# Substitutions in an Antibody Fv Against IQGAP1

The target was the ras GTPase-activating-like protein IQGAP1, possibly a single domain of it.

Target sequence: MCCLFELLGLAAVTRINAAIRMGNSEKTMAEMMNPEAQLPEVYAFAADLYQKELATLQQQSHDGNLTHLELSVAVEMFSSVALINRALDSGDVSTVWKQ

Starting binder, VH and VL: VH: QVQLVQSGAEVKKPGSSVKVSCKASGYTFKRIFIHWVRQAPGQGLEWIGYIFPGVGYTEYNQKFKDKATITADESTNTAYMELSSLRSEDTAVYYCARFDGDDAYWGQGTLVTVSS VL: DIQMTQSPSTLSASVGDRVTITCSASSSIFYLHWYQQKPGKAPKLLIYTNSNRQSGVPARFSGSGSGTEFTLTISSLQPDDFATYYCHQNYSTPRTFGQGTKVEVK

Here is the predicted structure of the unmutated complex.
């Protein structure tokens, strides 16, 4: 059971890295939302932000691949930024306090 | 096989509305964005907007924000686009599409003709 | 908004000609796609992510470019290649297409 979770997570990370290289925010979103990826919450409205920023991080990485830990930290950070930006645009600061 | 099958051609009068359907098959509908694109006769392609069916998130080209409403029904794997307050300038072929980066899938197109 | 400008709008060519179509973006983009469209048909993806041929696309089609300037080349035009070609950015909202380039028989 634990070896299966590790294998599924590694396969999911591989697919996410491939989608980021392809440059398609919508495919990257689909792979990130797959439960096998075991990532922090991913928001559909931020699809373009994730693709843009993850592509930059991927290009700066040691071997052109982001690890699961790097993806998890980045997704949580970009999700928080996206929620804050949306709240500021709407004028509803109550969402910002909950981040 | 991924397929997008659209509803048939419509002839409408000015001031009315139309709802075009796009039935998807061969993939997980709720996790993939569906786009709508129009092409007026003899003209180029214009992006209208998209929907992420899983949560109903939409984005629109500002030009079409007050014209088009995009929805989805997960139970039937169908996306919809409704056009309101139709004018003769809305005469076009309307496509639904899925863009995968290394692949693209288009519906067959739906001709909407607005004439008195 | 990222505007996509294609050149030329119309191109007359003969079978065997080398055809070059350009697409300029109003601001830098990472990824550009090329579509072929024939009358009465939906567009067909030819080139994705600047330079990659879609499965089944003949080797005579090639794409190049980065940043704001992109090129589709047909090295030796064939009868099946008379069509309209569109560049497309799916990088940012709103998604935008070039206005199209019609390649027609001379």
């Amino acid at each position: 059971m634990c070896c299966l979770f590790e294998l599924l997570g590694l396969a999911a990370v591989t697919r996410i890295n491939a989608a980021i290289r392809m440059g398609n925010s919508e495919k990257t979103m689909a792979e990130m939302m797959n439960p096998e990826a075991q990532l922090p919450e991913v928001y559909a409205f931020a699809a373009d932000l994730y693709q843009k920023e993850l592509a930059t991080l991927q290009q700066q990485s040691h071997d052109g691949n982001l690890t699961h830990l790097e993806l998890s930290v980045a997704v949580e950070m970009f999700s928080s930024v996206a929620l804050i930006n949306r709240a500021l645009d709407s004028g509803d600061v109550s969402t910002v306090w909950k981040q | 096989q991924v397929q997008l099958v659209q509803s048939g051609a419509e002839v409408k009068k000015p001031g009315s509305s139309v709802k075009v359907s796009c039935k998807a098959s061969g993939y997980t509908f709720k996790r993939i964005f569906i786009h709508w694109v129009r092409q007026a006769p003899g003209q180029g392609l214009e992006w209208i907007g998209y929907i992420f069916p899983g949560v109903g998130y939409t984005e629109y080209n500002q030009k079409f924000k007050d014209k088009a409403t995009i929805t989805a029904d997960e139970s039937t794997n169908t996306a919809y686009m409704e056009l309101s307050s139709l004018r003769s300038e809305d005469t076009a072929v309307y496509y639904c599409a899925r863009f995968d980066g290394d692949d693209a899938y288009w519906g067959q197109g739906t001709l909407v003709t607005v004439s008195s | 908004d990222i505007q996509m400008t294609q050149s030329p709008s119309t191109l007359s060519a003969s079978v065997g000609d080398r055809v070059t179509i350009t697409c300029s973006a109003s601001s830098s983009i990472f990824y550009l796609h090329w579509y072929q469209q024939k009358p009465g048909k939906a567009p067909k993806l030819l080139i994705y992510t600047n330079s990659n041929r879609q499965s089944g696309v003949p080797a005579r089609f090639s794409g190049s470019g980065s940043g704001t300037e992109f090129t589709l080349t047909i090295s030796s035009l064939q009868p099946d290649d008379f069509a309209t070609y569109y560049c497309h950015q799916n990088y940012s909202t709103p998604r935008t297409f070039g206005q199209g380039t019609k390649v027609e028989v001379k």

All structures and all binding outcomes reported here were computed, not measured, so whether any of these designs really binds is unknown. Residues are numbered sequentially along each chain.

## Round 1: R to K at position 31 of VH

Binding to the target with R to K at position 31 of VH was predicted to be impaired. In the starting design, R31 sat in CDR-H1 and only grazed target A30 and N34. K31 had no dependable modelled placement. Both side chains are positively charged, so charge alone does not explain the loss, and the slight original contacts offer little further explanation.

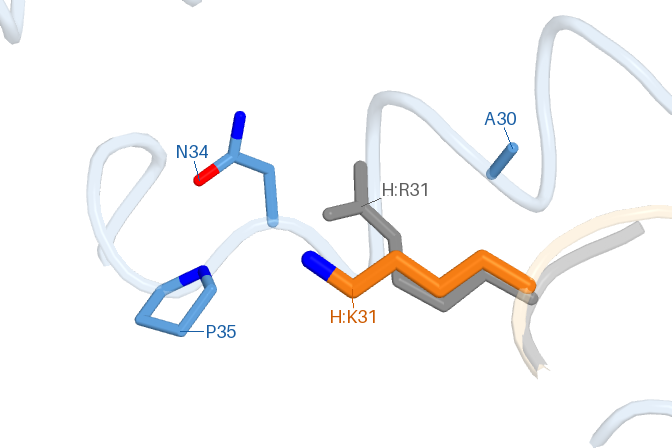
Close-up of R to K at position 31 of VH near target A30, N34 and P35, with the old side chain in gray, the new one in orange and the target's residues in blue. Dashes in these pictures mark polar contacts in a single prediction; only those that persist from model to model count as bonds in the text.

## Round 2: Y to R at position 57 of VH

According to the prediction, Y to R at position 57 of VH made the binder far worse at holding the target. The parent sequence was still the starting design, in which Y57 of CDR-H2 packed against target A44 and F45. The model could not place R57 reliably. A likely reason is that a charged side chain replaced an aromatic one beside two nonpolar target residues.

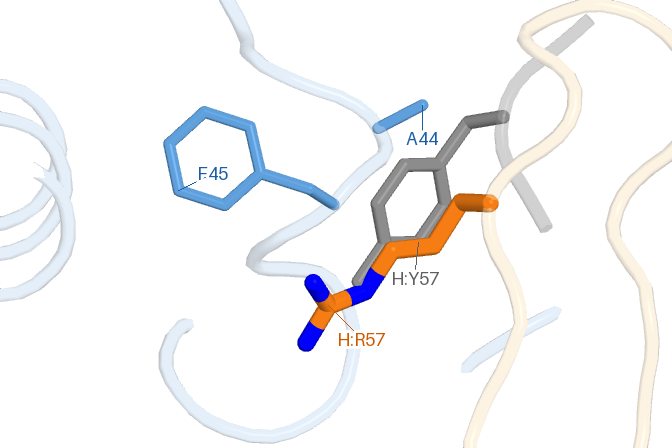
Close-up of Y to R at position 57 of VH, with target A44 and F45.

## Round 3: G to L at position 101 of VH

Carrying G to L at position 101 of VH, the binder was predicted to be far worse in binding than the parent sequence, again the starting design. G101, in CDR-H3, had made only marginal contact with target N24. L101 was left without a trustworthy pose. Glycine has no side chain beyond a hydrogen, so the added bulk of leucine was probably hard to accommodate.

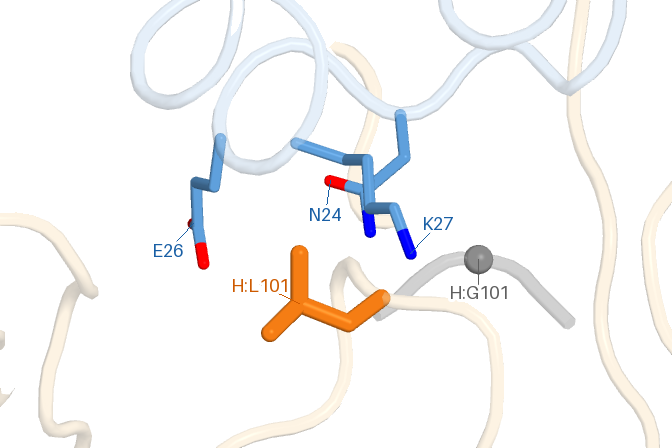
Close-up of G to L at position 101 of VH, with the variant laid onto the earlier design's pose near target N24, E26 and K27.

## Round 4: R to H at position 31 of VH and S to H at position 92 of VL

R to H at position 31 of VH, together with S to H at position 92 of VL, gave a worse binder by prediction, and the starting design remained the parent sequence. R31 had lightly touched target A30 and N34, while S92, in CDR-L3, had brushed target D48. Neither histidine was positioned with confidence. The two substitutions were not separated, and such light contacts do not show which one mattered.

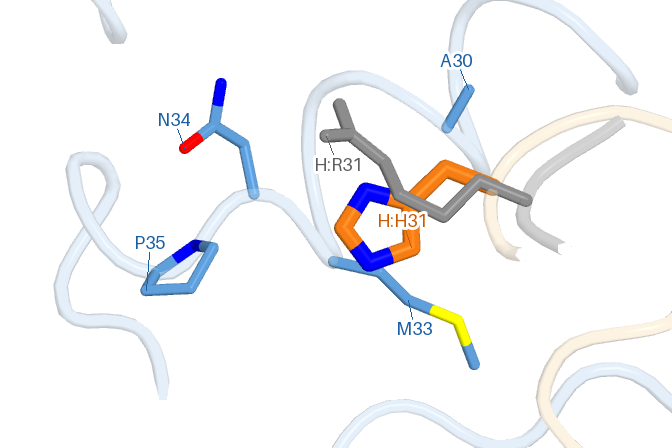
Close-up of R to H at position 31 of VH, with target A30, M33, N34 and P35.

## Round 5: F to Q at position 33 of VH

From what the model said, F to Q at position 33 of VH likely diminished binding by a large margin relative to the starting design. F33, in CDR-H1, had packed against target E26, M29 and A47. Q33 had no settled position in the prediction. The loss probably reflects the exchange of a large aromatic side chain for a polar one where the target offers M29 and A47.

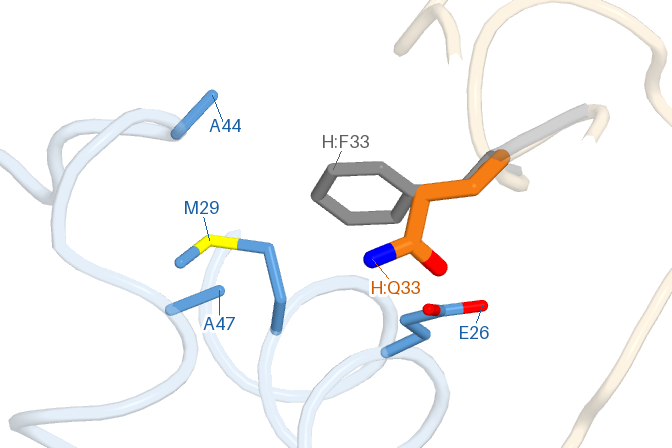
Close-up of F to Q at position 33 of VH, with the variant laid onto the earlier design's pose near target E26, M29, A44 and A47.

## Round 6: I to T at position 32 of VH and R to N at position 95 of VL

I to T at position 32 of VH, combined with R to N at position 95 of VL, seemed to hurt predicted binding severely, so the starting design was kept. I32 had touched target A30 only lightly. R95, in CDR-L3, had done far more: it hydrogen-bonded to target S25 and formed salt bridges with target E26 and D48. N95 could not be placed with assurance. Asparagine is neutral and cannot replace those salt bridges, a plausible contribution to the loss, although the pair was not tested apart.

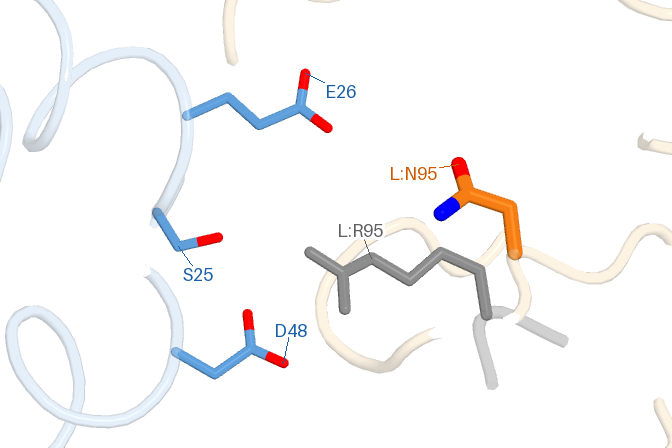
Close-up of R to N at position 95 of VL, with target S25, E26 and D48.

## Round 7: S to D at position 92 of VL

Binding to the target with S to D at position 92 of VL was predicted to be improved, and D92 was carried into the parent sequence. S92 had only skimmed target D48. D92 formed a salt bridge with target K52, though it also lay close to the like-charged D48. The attraction to K52 probably outweighed that repulsion. Elsewhere, VH R31 now packed on target A30 and M33, and VL T49 packed on target M22, while the backbone hydrogen bonds from VH D100 to target N24 and from VL T93 to target D48 disappeared.

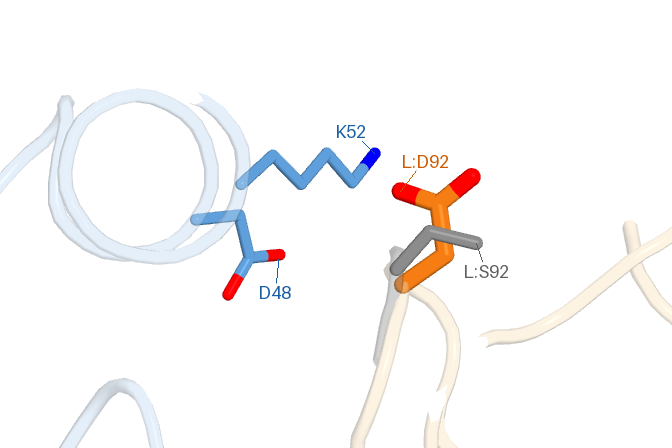
Close-up of S to D at position 92 of VL, with target D48 and K52.

## Round 8: G to L at position 101 of VH

According to the prediction, G to L at position 101 of VH made the binder far worse at holding the target, this time in the parent sequence carrying VL D92. G101 had made faint contact with target M22 and N24, and L101 again lacked a credible pose. The repeated result suggests that this position tolerates added bulk poorly, whether or not D92 is present.

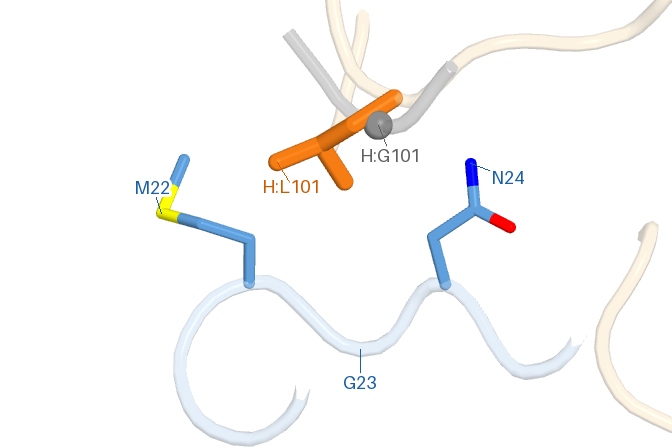
Close-up of G to L at position 101 of VH, with target M22, G23 and N24.

## Round 9: H to L at position 35 of VH and Y to Q at position 91 of VL

Carrying H to L at position 35 of VH and Y to Q at position 91 of VL, the binder was predicted to be far worse in binding than the parent sequence, which stayed unchanged. H35, in CDR-H1, had hydrogen-bonded to target E26 and packed against it. Y91, in CDR-L3, had packed on target K52. Neither replacement had a pose that could be relied on. Leucine cannot form the side-chain hydrogen bond available to histidine, which may have contributed, but the separate effects remain unknown.

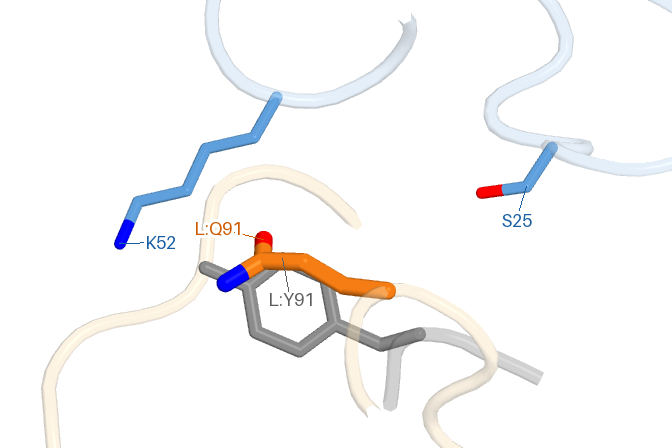
Close-up of Y to Q at position 91 of VL, with target S25 and K52.

## Round 10: V to D at position 55 of VH and N to Q at position 90 of VL

V to D at position 55 of VH, with N to Q at position 90 of VL, gave a far better binder by prediction, and both substitutions joined D92 in the parent sequence. Direct contacts changed little. Position 55, in CDR-H2, still only touched target A44. Position 90, in CDR-L3, went from slight contact with target N24, S25 and E26 to slight contact with N24, E26 and D48. VH F33 gained packing on target A44 and A47, which may have helped. The contacts do not fully explain so large a gain or divide it between the two substitutions.

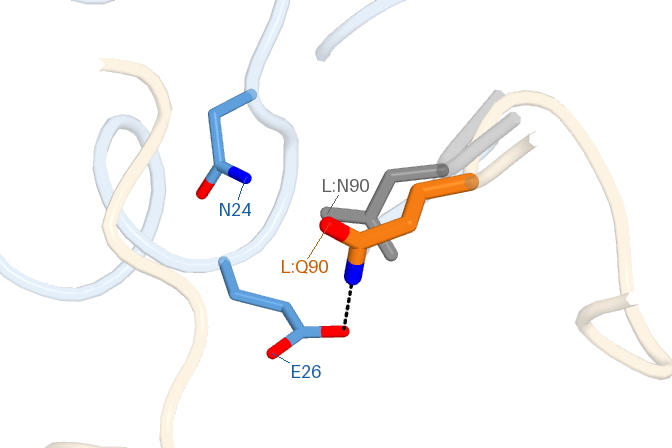
Close-up of N to Q at position 90 of VL, with target N24 and E26.

## Round 11: T to Y and R to N at positions 93 and 95 of VL

From what the model said, T to Y at position 93 and R to N at position 95 of VL together likely diminished binding strongly, and neither was kept. T93 had hydrogen-bonded to target D48, whereas Y93 did so to target E26. R95 had held S25, E26 and D48 of the target, but N95 kept no lasting contact. New hydrogen bonds from VL Y31 to target Q51 and from VL Q90 to target N24 did not offset the change. Loss of the positive charge at position 95 is a likely contributor, not an isolated cause.

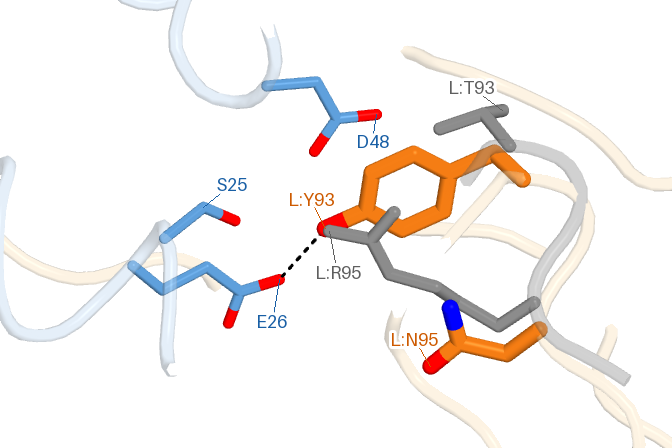
Close-up of T to Y at position 93 and R to N at position 95 of VL, with target S25, E26 and D48.

## Round 12: R to K at position 31 of VH

R to K at position 31 of VH seemed not to matter for predicted binding in the parent sequence carrying VH D55, VL Q90 and VL D92. That parent was retained. R31 had packed on target N34, while K31 made only light contact with target A30, N34 and P35. The retained positive charge may have been sufficient here, although the same exchange was predicted to be harmful in the starting design. Its effect therefore appears to depend on the surrounding sequence.

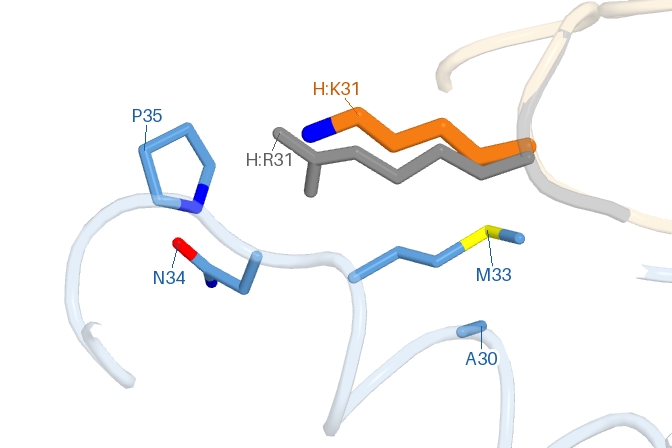
Close-up of R to K at position 31 of VH, with target A30, M33, N34 and P35.

## Round 13: R to K and G to L at positions 31 and 101 of VH

Binding to the target with R to K at position 31 and G to L at position 101 of VH was predicted to be severely impaired, leaving the parent sequence as it was. R31 had packed on target N34, and G101 had lightly met target M22 and N24. The model gave neither new side chain a firm location. Since K31 alone had been neutral in this same parent, the added bulk at position 101 was probably the main problem.

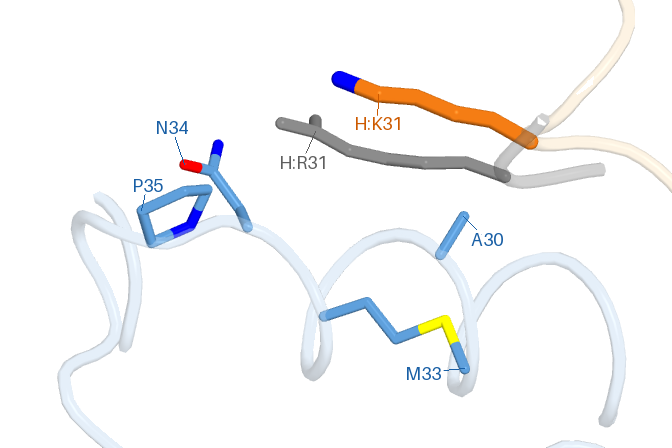
Close-up of R to K at position 31 of VH in the paired variant, with target A30, M33, N34 and P35.

## Round 14: F to R at position 99 of VH

According to the prediction, F to R at position 99 of VH made the binder far worse at holding the target, and F99 was retained. F99, in CDR-H3, had lightly touched target N24 and E26. R99 packed on N24, so the loss did not come from missing contact at this position. However, VH Y57 no longer packed on target A44, nor VH D102 on target M22. Those losses may have outweighed several gains, including packing of VL D92 on target K52.

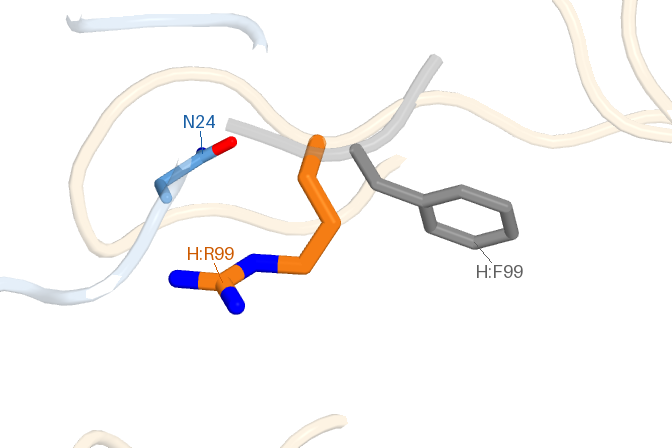
Close-up of F to R at position 99 of VH, with target N24.

## Round 15: D to I at position 55 of VH and Y to M at position 48 of VL

Carrying D to I at position 55 of VH and Y to M at position 48 of VL, the binder was predicted to be far worse in binding than the parent sequence, which was again kept. I55 still only touched target A44, and M48, in the VL framework, still packed on target M22 as Y48 had. The direct contacts therefore do not explain the result. Packing of VH F33 on target A47 and of VH D102 on target M22 was lost, which may be part of the reason, but the two substitutions cannot be told apart.

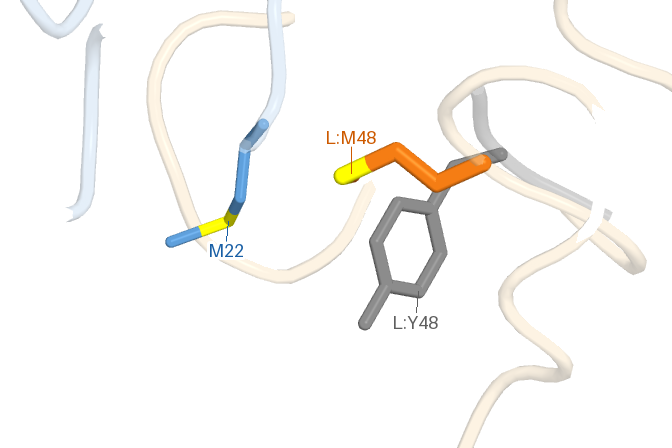
Close-up of Y to M at position 48 of VL, with target M22.

## Round 16: F to M and D to E at positions 99 and 103 of VH

F to M at position 99 and D to E at position 103 of VH gave a better binder by prediction, and both were carried forward. F99 had touched target N24 and E26 lightly, whereas M99 made a backbone hydrogen bond to N24. Position 103 had no lasting target contact before or after. VH D100 also gained packing on target E26, and VL Q90 a hydrogen bond to target N24. These added contacts may account for the gain, but the share due to each substitution is unresolved.

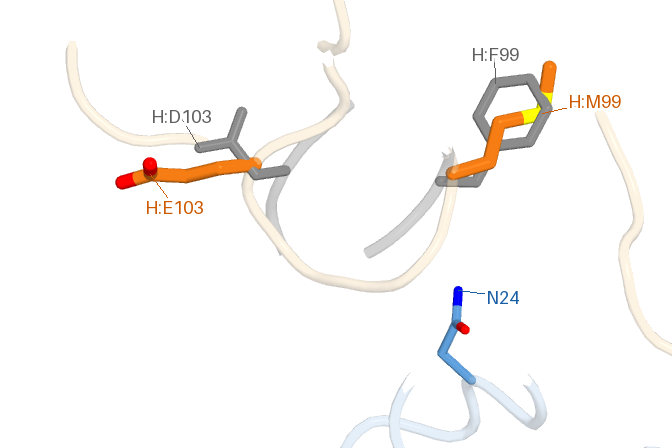
Close-up of F to M at position 99 and D to E at position 103 of VH, with target N24.

## The best design overall

The best design was the one from Round 16, predicted to be far better than the starting design. It carried D55, M99 and E103 in VH, and Q90 and D92 in VL.

Final binder, VH and VL: VH: QVQLVQSGAEVKKPGSSVKVSCKASGYTFKRIFIHWVRQAPGQGLEWIGYIFPGDGYTEYNQKFKDKATITADESTNTAYMELSSLRSEDTAVYYCARMDGDEAYWGQGTLVTVSS VL: DIQMTQSPSTLSASVGDRVTITCSASSSIFYLHWYQQKPGKAPKLLIYTNSNRQSGVPARFSGSGSGTEFTLTISSLQPDDFATYYCHQQYDTPRTFGQGTKVEVK

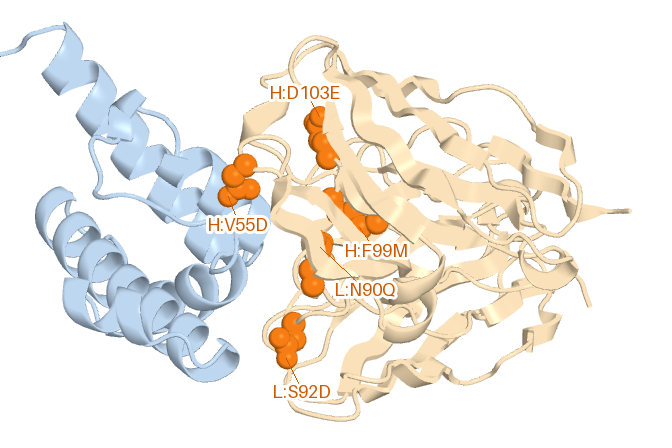
The whole final complex, with the target in pale blue, the binder in pale orange and the side chains that differ from the start as orange spheres.

## What this target wants from a binder

The predictions favored aromatic side chains at VH positions 33 and 57, where F33 and Y57 met a largely nonpolar part of the target that included A44, F45 and A47. Polar Q at 33 and charged R at 57 were each predicted to be strongly harmful.

Around target E26 and D48, a positive charge at VL position 95 appeared valuable. Both variants with N95 fared far worse, though each carried a second substitution. H35 of VH, which hydrogen-bonded to target E26, also seems worth keeping, with the same reservation. Target K52 favored a negative charge at VL position 92, where D92 was predicted to help on its own.

Near target M22 and N24, the predictions favored glycine at VH position 101, since leucine was strongly unfavorable alone in two different parents. At VH position 99, arginine should be avoided. Methionine was favored only in combination with E103.

Other positions call for more caution. At VH position 31, lysine ranged from harmful to neutral depending on the parent, so arginine is the safer choice. D55 of VH and Q90 of VL were favored as a pair, and the loss on replacing D55 came with a change at VL position 48. Those three positions would need to be tested singly before firm rules could be drawn.